A phenylalanine on a helix is the only fully carbon aromatic ring at this site, among small alanines, aliphatic side chains and a few charges. The target is a DNA-binding response regulator from Aeromonas, possibly just one domain of it, and the binder is an 80-residue minibinder. All structures and binding effects here are computed estimates, untested by experiment.

Target: MPSPSQLPLYLVDDDRAVLDALRFMLESSELALDCFDDGARFLAEVDLNLPACLILDCRMPGLSGPELQQRLKEAQSPIAILFLTGHGDVPLAVESLKQGAIDFLQKPVKLAPLLGAIDRAWQVTRGAATRLAHRRAYRRLPPREHQLLQLIAQGHKNQQIASTLCISVRTVEVCRASLMKRLEVESMAELMLLYADVTSTPD

Starting binder: MLTREERREFFELFKKLLKEAMKEVGLDPKDIEELSENPELRRRVYETLRRLFRERREGIFDKFDEKEISKYFYALFGFN

Predicted structure:
């Protein structure tokens, strides 16, 4: 990956003038903008499992902005959405925020607010991609490591865990290290925060 | 109906005329963001751009009406 601060940036809008205008506007900032004039084509061509910022028009024929947002939510995509709104679209924008969009920007889009929103979207999508990776790792844990993590979360000490699982305390220590490595956490505090996150219901 | 290549060619010519219009009103093309912030400069540049478009009706410009100029200018800078 080139710069670790830059992630993919997509635009979906059926208006060619908007696509051309935003691409032109972003050229001076050295940001590559991948444009689609059709939401279905975006869904078919983009890896929805990778972090990215999606600039998304609210009203489009065919697959609308909110419908595309729902498809990404159903795919559990880490992609962060910035909506573009026209005049009179405030109720739609508010609903999109309730459904998880990062922000909305009114057309015509000004460069400085756009760059700020992209930076925020990239921070959010990077975090979401990390949480997705943690959920996948959690789901792939062997049964013993699932049991171990549950006992750790309940506050049990290593000796209590060893008794419950019918293994030695030394084996518990090895399993704890393996578990933390597999979940890519470095401390008990990180492990507990991750556990709380992966066992909670997404909003 | 215009082809993808014709639309691309139009936008390149639009950008050229925009820079010329900016120079005529005394604005450096590098300061294009001032059009987003100053309604009077925006109006003057827009009017100049439309005049230049009418004076240079050749090739691809014959296939586009002034409505296309308005759409691109609005997408970039809006109206007051």
């Amino acid at each position: 990956m080139p710069s670790p601060s830059q992630l993919p940036l997509y635009l979906v809008d059926d208006d060619r003038a908007v696509l051309d205008a935003l691409r032109f506007m972003l050229e001076s900032s050295e940001l590559a903008l991948d444009c689609f004039d059709d939401g279905a084509r975006f869904l078919a061509e983009v890896d929805l499992n990778l972090p990215a910022c999606l600039i998304l028009d609210c009203r489009m024929p065919g697959l609308s902005g909110p419908e595309l947002q729902q498809r990404l939510k159903e795919a559990q995509s880490p992609i962060a959405i910035l909506f573009l709104t026209g005049h009179g679209d405030v109720p739609l924008a508010v609903e999109s925020l309730k459904q998880g969009a990062i922000d909305f920007l009114q057309k015509p889009v000004k460069l400085a607010p756009l760059l700020g929103a992209i930076d925020r979207a990239w921070q959010v999508t990077r975090g979401a991609a990390t949480r997705l990776a943690h959920r996948r790792a959690y789901r792939r844990l062997p049964p013993r490591e699932h049991q171990l993590l549950q006992l750790i979360a309940q506050g049990h000490k290593n000796q209590q865990i060893a008794s419950t699982l019918c293994i030695s305390v030394r084996t518990v220590e090895v399993c704890r290290a393996s578990l933390m490595k597999r979940l890519e956490v470095e401390s008990m505090a990180e492990l507990m925060l991750l556990y709380a996150d992966v066992t909670s219901t997404p909003d | 109906m215009l082809t993808r290549e014709e639309r691309r060619e139009f936008f390149e010519l639009f950008k050229k005329l925009l820079k010329e219009a900016m120079k005529e009103v005394g604005l450096d093309p590098k300061d294009i963001e001032e059009l987003s912030e100053n309604p009077e400069l925006r109006r003057r540049v827009y009017e100049t751009l439309r005049r230049l478009f009418r004076e240079r009706r050749e090739g691809i410009f014959d296939k586009f009406d002034e409505k296309e100029i308005s759409k691109y200018f609005y997408a970039l800078f809006g109206f007051n």

Each step mutates the incumbent, the best design so far, and is compared with it. Residues belong to the binder unless marked as the target's.

## Step 1

In helix 2, Glu33 rests against target Leu111; in helix 5, Lys71 grazes target Ala17. What does E33K+K71I do?

Prediction: The pair is predicted to diminish binding greatly. No reliable pose emerges. Reversing the charge near target Lys110 may contribute, but the mutations cannot be separated.

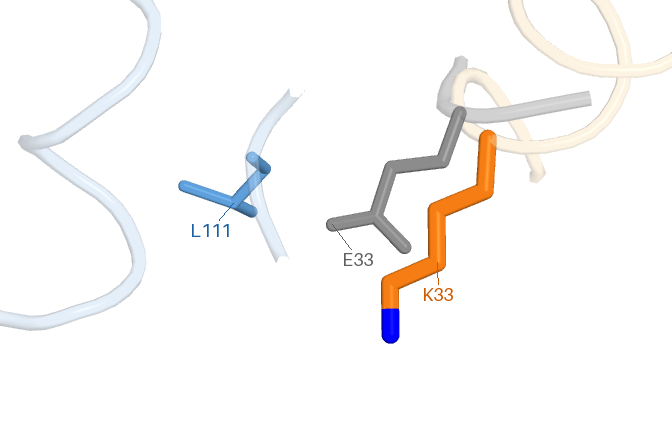
E33K overlaid on the incumbent's pose near target Leu111, with the old side chain gray, the new one orange and target residues blue. In every panel, a dashed line is a polar contact in that particular model; only those that persist from model to model count as bonds in the text.

## Step 2

Loop residue Leu27 and Glu47 of helix 3 make no lasting target contact, while Glu33 meets target Leu111. How does L27K+E33R+E47R fare?

Prediction: It is predicted to bind more weakly. Its placement is uncertain. Position 33 again turns positive, though the other added charges could also matter.

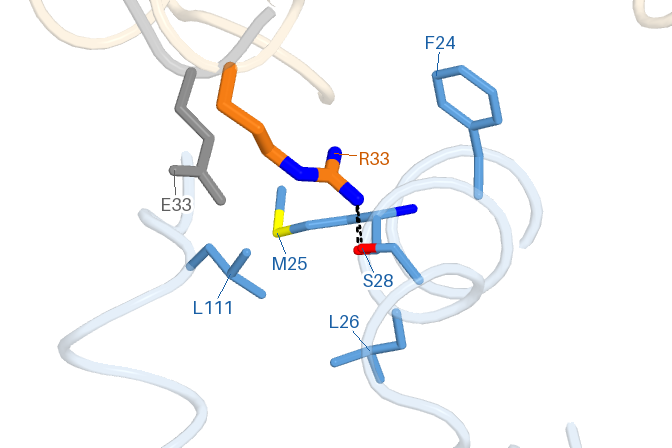
E33R with target Phe24, Met25, Leu26, Ser28 and Leu111.

## Step 3

Tyr72 of helix 5 lies against target Ala17 and Asp20, hydrogen-bonding to the latter. Phe77 skims target Pro108. What follows from Y72D+F77W?

Prediction: A large loss of binding is predicted. The model finds no convincing pose. Aspartate would remove the ring and confront target Asp20 with a like charge.

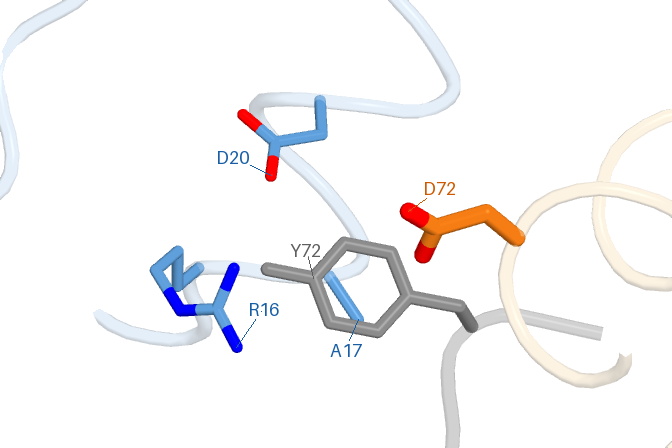
Y72D with target Arg16, Ala17 and Asp20.

## Step 4

Ile32 of helix 2 leans on target Phe24; Val45 of helix 3 has no steady target partner. What about I32A+V45F?

Prediction: This variant is predicted to bind far more weakly. With no dependable pose, the cause stays open; shrinking one hydrophobic residue and enlarging another might disturb the binder's own packing.

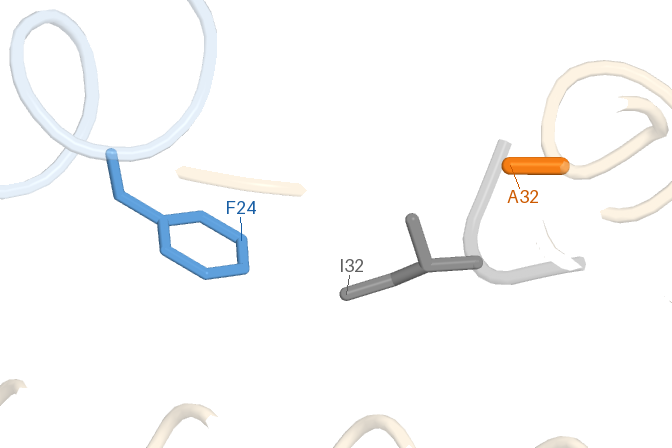
I32A with target Phe24.

## Step 5

Tyr72 meets target Ala17 and Asp20, and Tyr74 brushes target Pro108. How does Y72W+Y74G compare?

Prediction: The change is predicted to diminish binding sharply. The pose is unresolved. Tryptophan lacks the hydroxyl suited to target Asp20, and glycine may loosen helix 5.

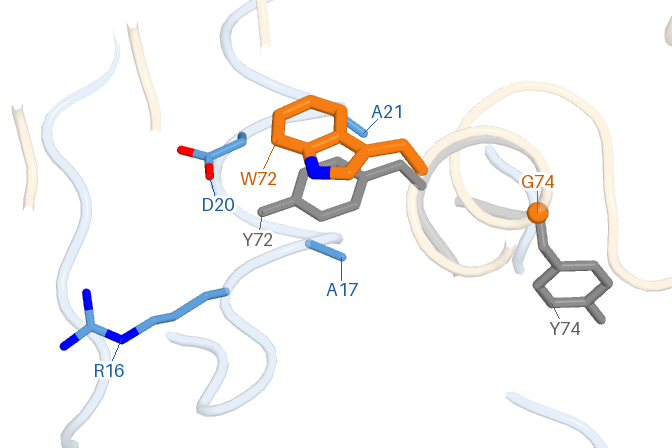
Y72W+Y74G with target Arg16, Ala17, Asp20 and Ala21.

## Step 6

Ile32 contacts target Phe24, whereas Leu27 and Glu37 of helix 2 have no steady target contacts. What does L27I+I32F+E37D bring?

Prediction: Binding is predicted to stay about the same. Ile27 and Phe32 hold no target contact, and Asp37 just reaches target Lys110. The contact from position 32 seems dispensable.

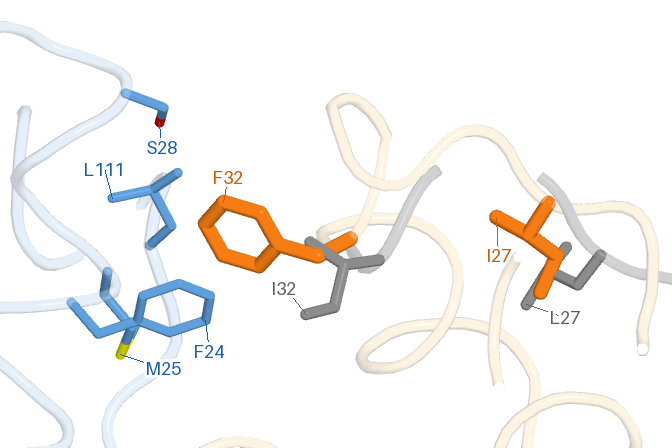
I32F+L27I with target Phe24, Met25, Ser28 and Leu111.

## Step 7

Phe11 of helix 1 sits against target Asp20 and Phe24, and loop residue Gly78 grazes target Pro108. What is the effect of F11Y+G78Y?

Prediction: Much weaker binding is predicted. No trustworthy pose appears. The added hydroxyl may suit a tight contact poorly, or the loop may need glycine's flexibility.

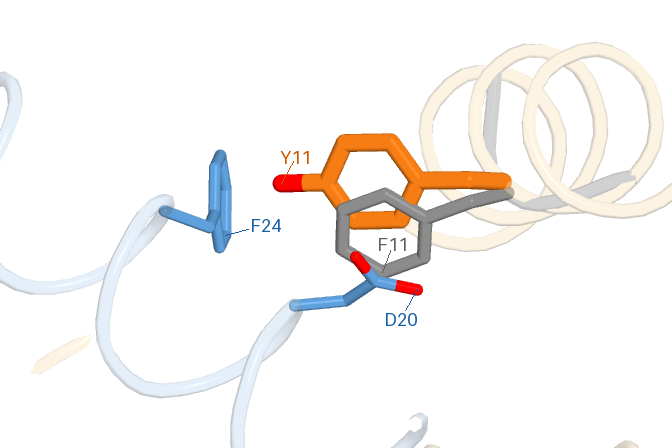
F11Y overlaid on the incumbent's pose, with target Asp20 and Phe24.

## Step 8

Arg7 of helix 1 presses against the like-charged target Arg16. Tyr72 meets target Ala17 and Asp20, and Ala75 meets target Ala17 and Val18. How does R7Q+Y72K+A75H do?

Prediction: It is predicted to bind far more weakly. The binder cannot be placed reliably. Lost tyrosine packing and crowding by histidine could each outweigh any relief of repulsion.

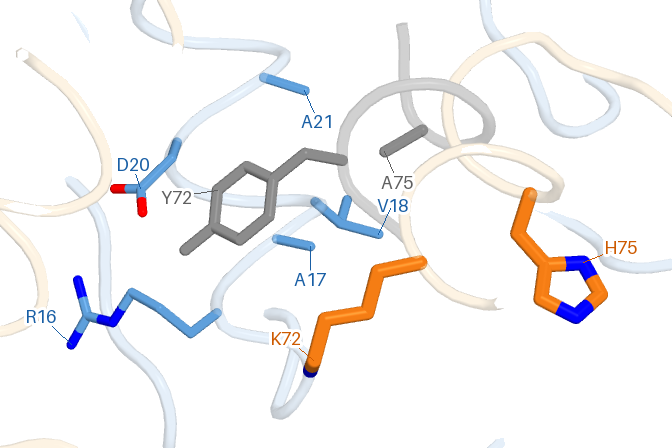
Y72K+A75H overlaid on the incumbent's pose, with target Arg16, Ala17, Val18, Asp20 and Ala21.

## Step 9

In helix 5, Ala75 fits against target Ala17 and Val18, and Leu76 against target Ala21 and Phe24. What comes of A75V+L76F?

Prediction: Together they are predicted to diminish binding greatly. No settled pose results. As with histidine, position 75 may lack room for valine, though neither was tried alone.

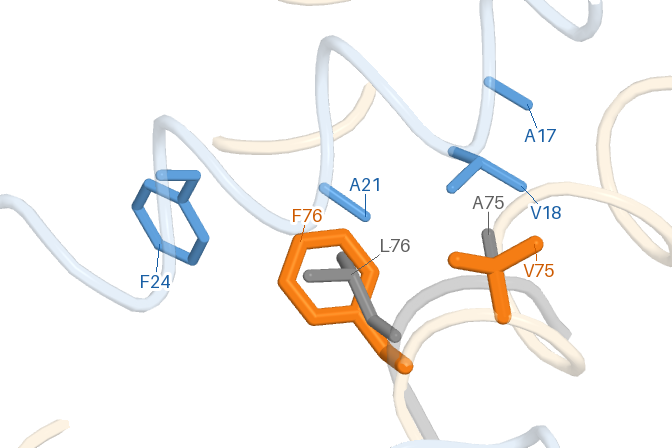
A75V+L76F with target Ala17, Val18, Ala21 and Phe24.

## Step 10

In helix 1, Arg4 has no lasting target contact and Arg7 lies against target Arg16. What does R4E+R7Y do?

Prediction: The pair is predicted to boost binding and becomes the incumbent. Glu4 forms a salt bridge with target Arg16, and Tyr7 lies against that same arginine. Attraction appears to replace repulsion while preserving packing.

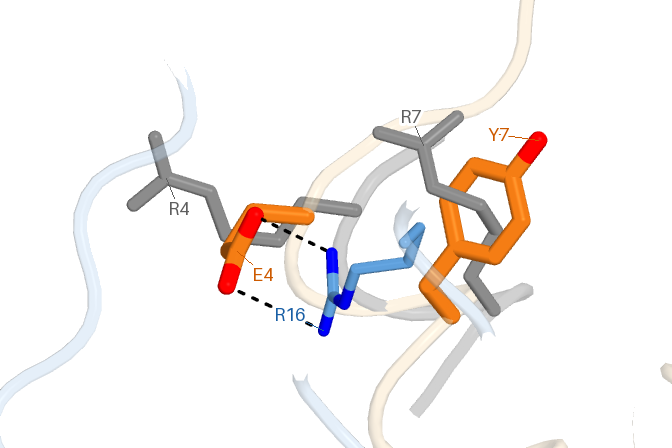
R7Y+R4E with target Arg16.

## Step 11

Phe11 meets target Asp20 and Phe24. Lys15 of helix 1 lines target Phe24 and pairs with target Glu27, while Glu33 now only brushes target Leu111. How does F11L+K15R+E33S fare?

Prediction: A steep drop in binding is predicted. The pose is uncertain. Both replacements of Phe11 accompany large losses, suggesting that its plain ring fits best, though other mutations cloud this.

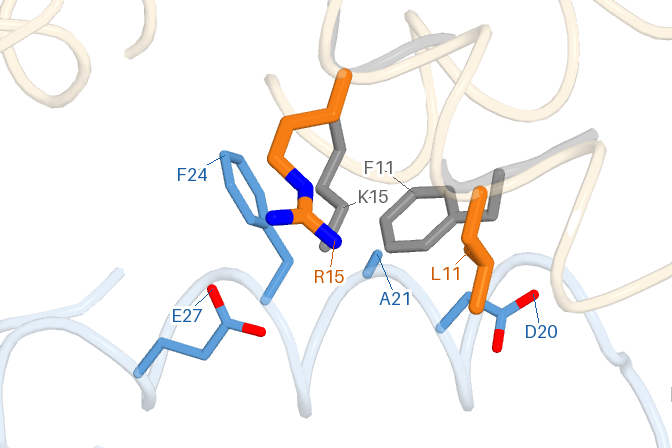
F11L+K15R overlaid on the incumbent's pose, with target Asp20, Ala21, Phe24 and Glu27.

## Step 12

Tyr7 rests on target Arg16, and Glu33 grazes target Leu111. What follows from Y7R+E33D?

Prediction: The variant is predicted to bind more weakly. Arg7 again puts positive charge against target Arg16, and the shorter Asp33 loses contact. Renewed repulsion is a plausible cause.

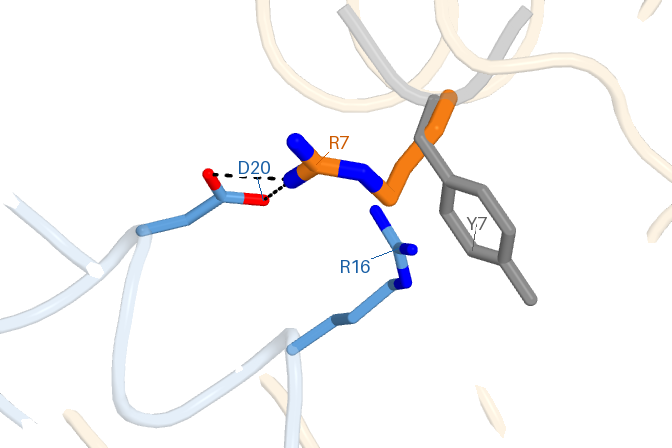
Y7R with target Arg16 and Asp20.

## Step 13

Ser36 of helix 2 skims target Lys110, and Lys71 skims target Asp15 and Ala17. What about S36Y+K71N?

Prediction: These mutations are predicted to diminish binding. Tyr36 makes only glancing contact with target Met25 and Lys110, and Asn71 only with target Ala17. Losing a positive charge near target Asp15 may contribute.

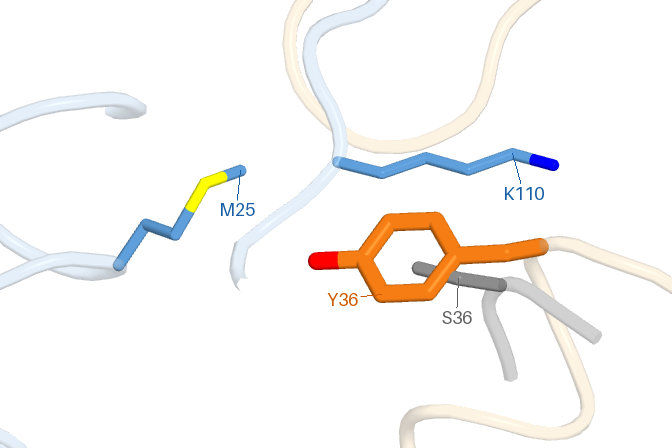
S36Y with target Met25 and Lys110.

## Step 14

Glu4 forms a salt bridge with target Arg16, and Glu33 lightly meets target Leu111. How does E4Q+E33F compare?

Prediction: Essentially unchanged binding is predicted, so the incumbent stays. Gln4 makes a backbone hydrogen bond with target Arg16, and Phe33 nestles against target Phe24, Met25, Ser28 and Leu111. New packing may offset the lost salt bridge.

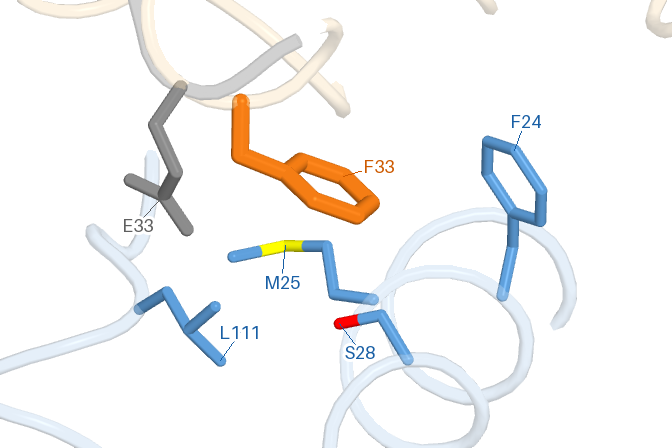
E33F with target Phe24, Met25, Ser28 and Leu111.

## Step 15

Lys16 of helix 1 has no steady target partner, Ser36 grazes target Lys110, and Leu76 meets target Ala21 and Phe24. What does K16E+S36I+L76F bring?

Prediction: It is predicted to bind more tightly, and all three mutations carry forward. Ile36 settles against target Pro108 and Lys110, Phe76 keeps the leucine's partners, and Glu16 stays clear of the target. Glu33 and Glu37 now contact target Lys110, Glu33 hydrogen-bonds to the backbone of target Leu111, and Ile32 leaves target Phe24.

A closer fit of helix 2 to this target loop may explain the gain. With Phe76 accommodated here, suspicion in step 9 shifts toward Val75.

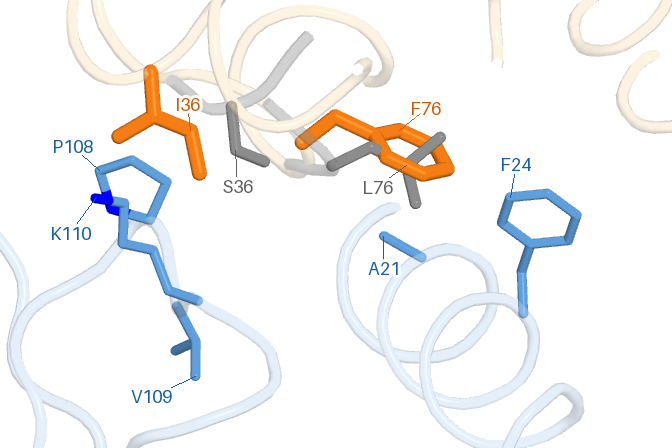
L76F+S36I with target Ala21, Phe24, Pro108, Val109 and Lys110.

## Step 16

Neither Ile32 nor loop residue Phe79 now holds a target contact. What is the effect of I32M+F79P?

Prediction: The pair is predicted to boost binding and joins the incumbent. Neither new residue steadily touches the target, so contacts do not explain the gain.

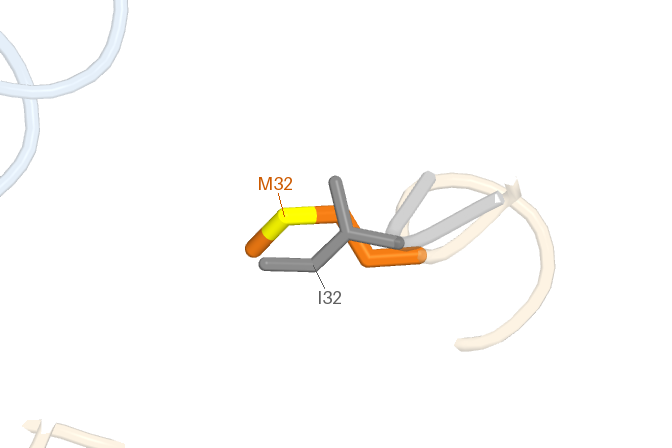
I32M, with no target residue close enough to draw.

## Step 17

Tyr7 lies against target Arg16, Phe76 against target Ala21 and Phe24, and Gly78 brushes target Pro108. How does Y7H+F76Y+G78N do?

Prediction: It is predicted to bind much more weakly. All three keep their partners, leaving the loss unexplained by contacts. Burying the Tyr76 hydroxyl on a nonpolar patch could be costly, as could replacing Gly78 again.

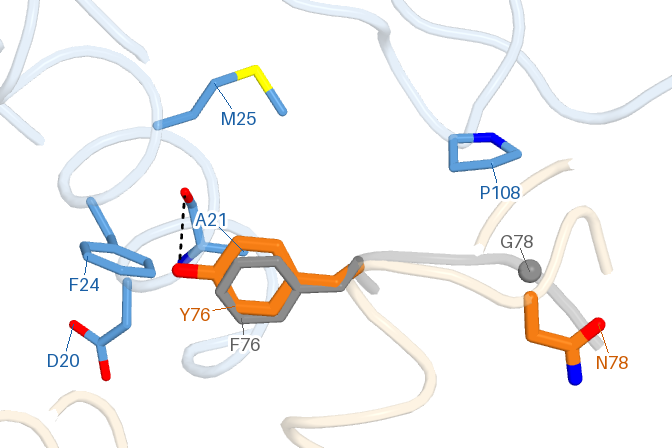
F76Y+G78N with target Asp20, Ala21, Phe24, Met25 and Pro108.

## Step 18

Tyr74 grazes target His87 and Pro108, Phe76 meets target Ala21 and Phe24, and Phe77 skims target Pro108. What comes of Y74F+F76L+F77M?

Prediction: Weaker binding is predicted. Phe74 loses touch with target His87, while Leu76 and Met77 keep the same partners. Leucine may fill its space less fully than phenylalanine, but that mutation is not isolated.

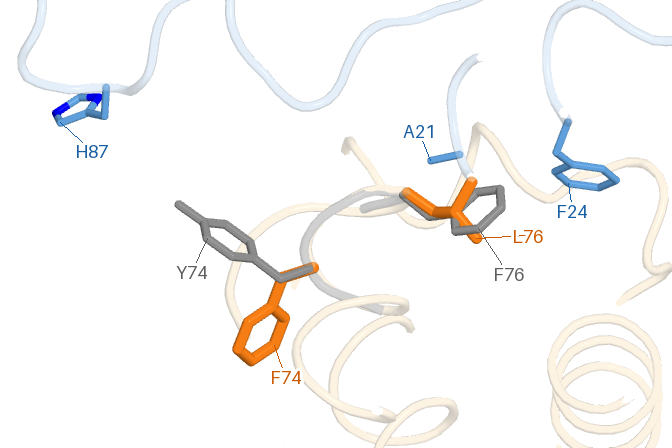
F76L+Y74F with target Ala21, Phe24 and His87.

## What this target wants

The best design comes from step 16 and carries R4E+R7Y+K16E+I32M+S36I+L76F+F79P. It has a confidently modeled interface and is predicted to bind far more tightly than the start.

Final binder: MLTEEEYREFFELFKELLKEAMKEVGLDPKDMEELIENPELRRRVYETLRRLFRERREGIFDKFDEKEISKYFYAFFGPN

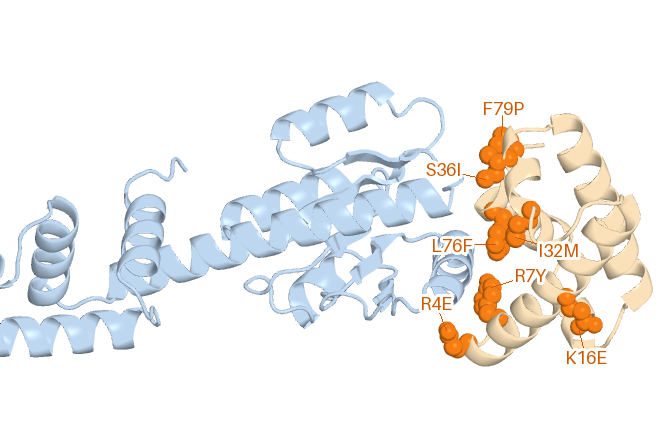
The final complex, target pale blue and binder pale orange, with side chains that differ from the start as orange spheres.

The predictions favor nonpolar cover for target Phe24, supplied by Phe11, Phe76 and the hydrocarbon stem of Lys15. Alongside, they favor Tyr72, which hydrogen-bonds to target Asp20, and a small Ala75 against target Ala17 and Val18.

At the flanks, they favor packing paired with negative charge: Tyr7 and Glu4 at target Arg16, and Ile36, Glu33 and Glu37 along the target stretch from Pro108 to Leu111, where Glu37 forms a salt bridge with target Lys110.

They disfavor positive charge at binder positions 7 and 33, added hydroxyls at 11 and 76, bulk at 75, and replacing Tyr72 or Gly78. Every step combines mutations, so each of these preferences remains an inference.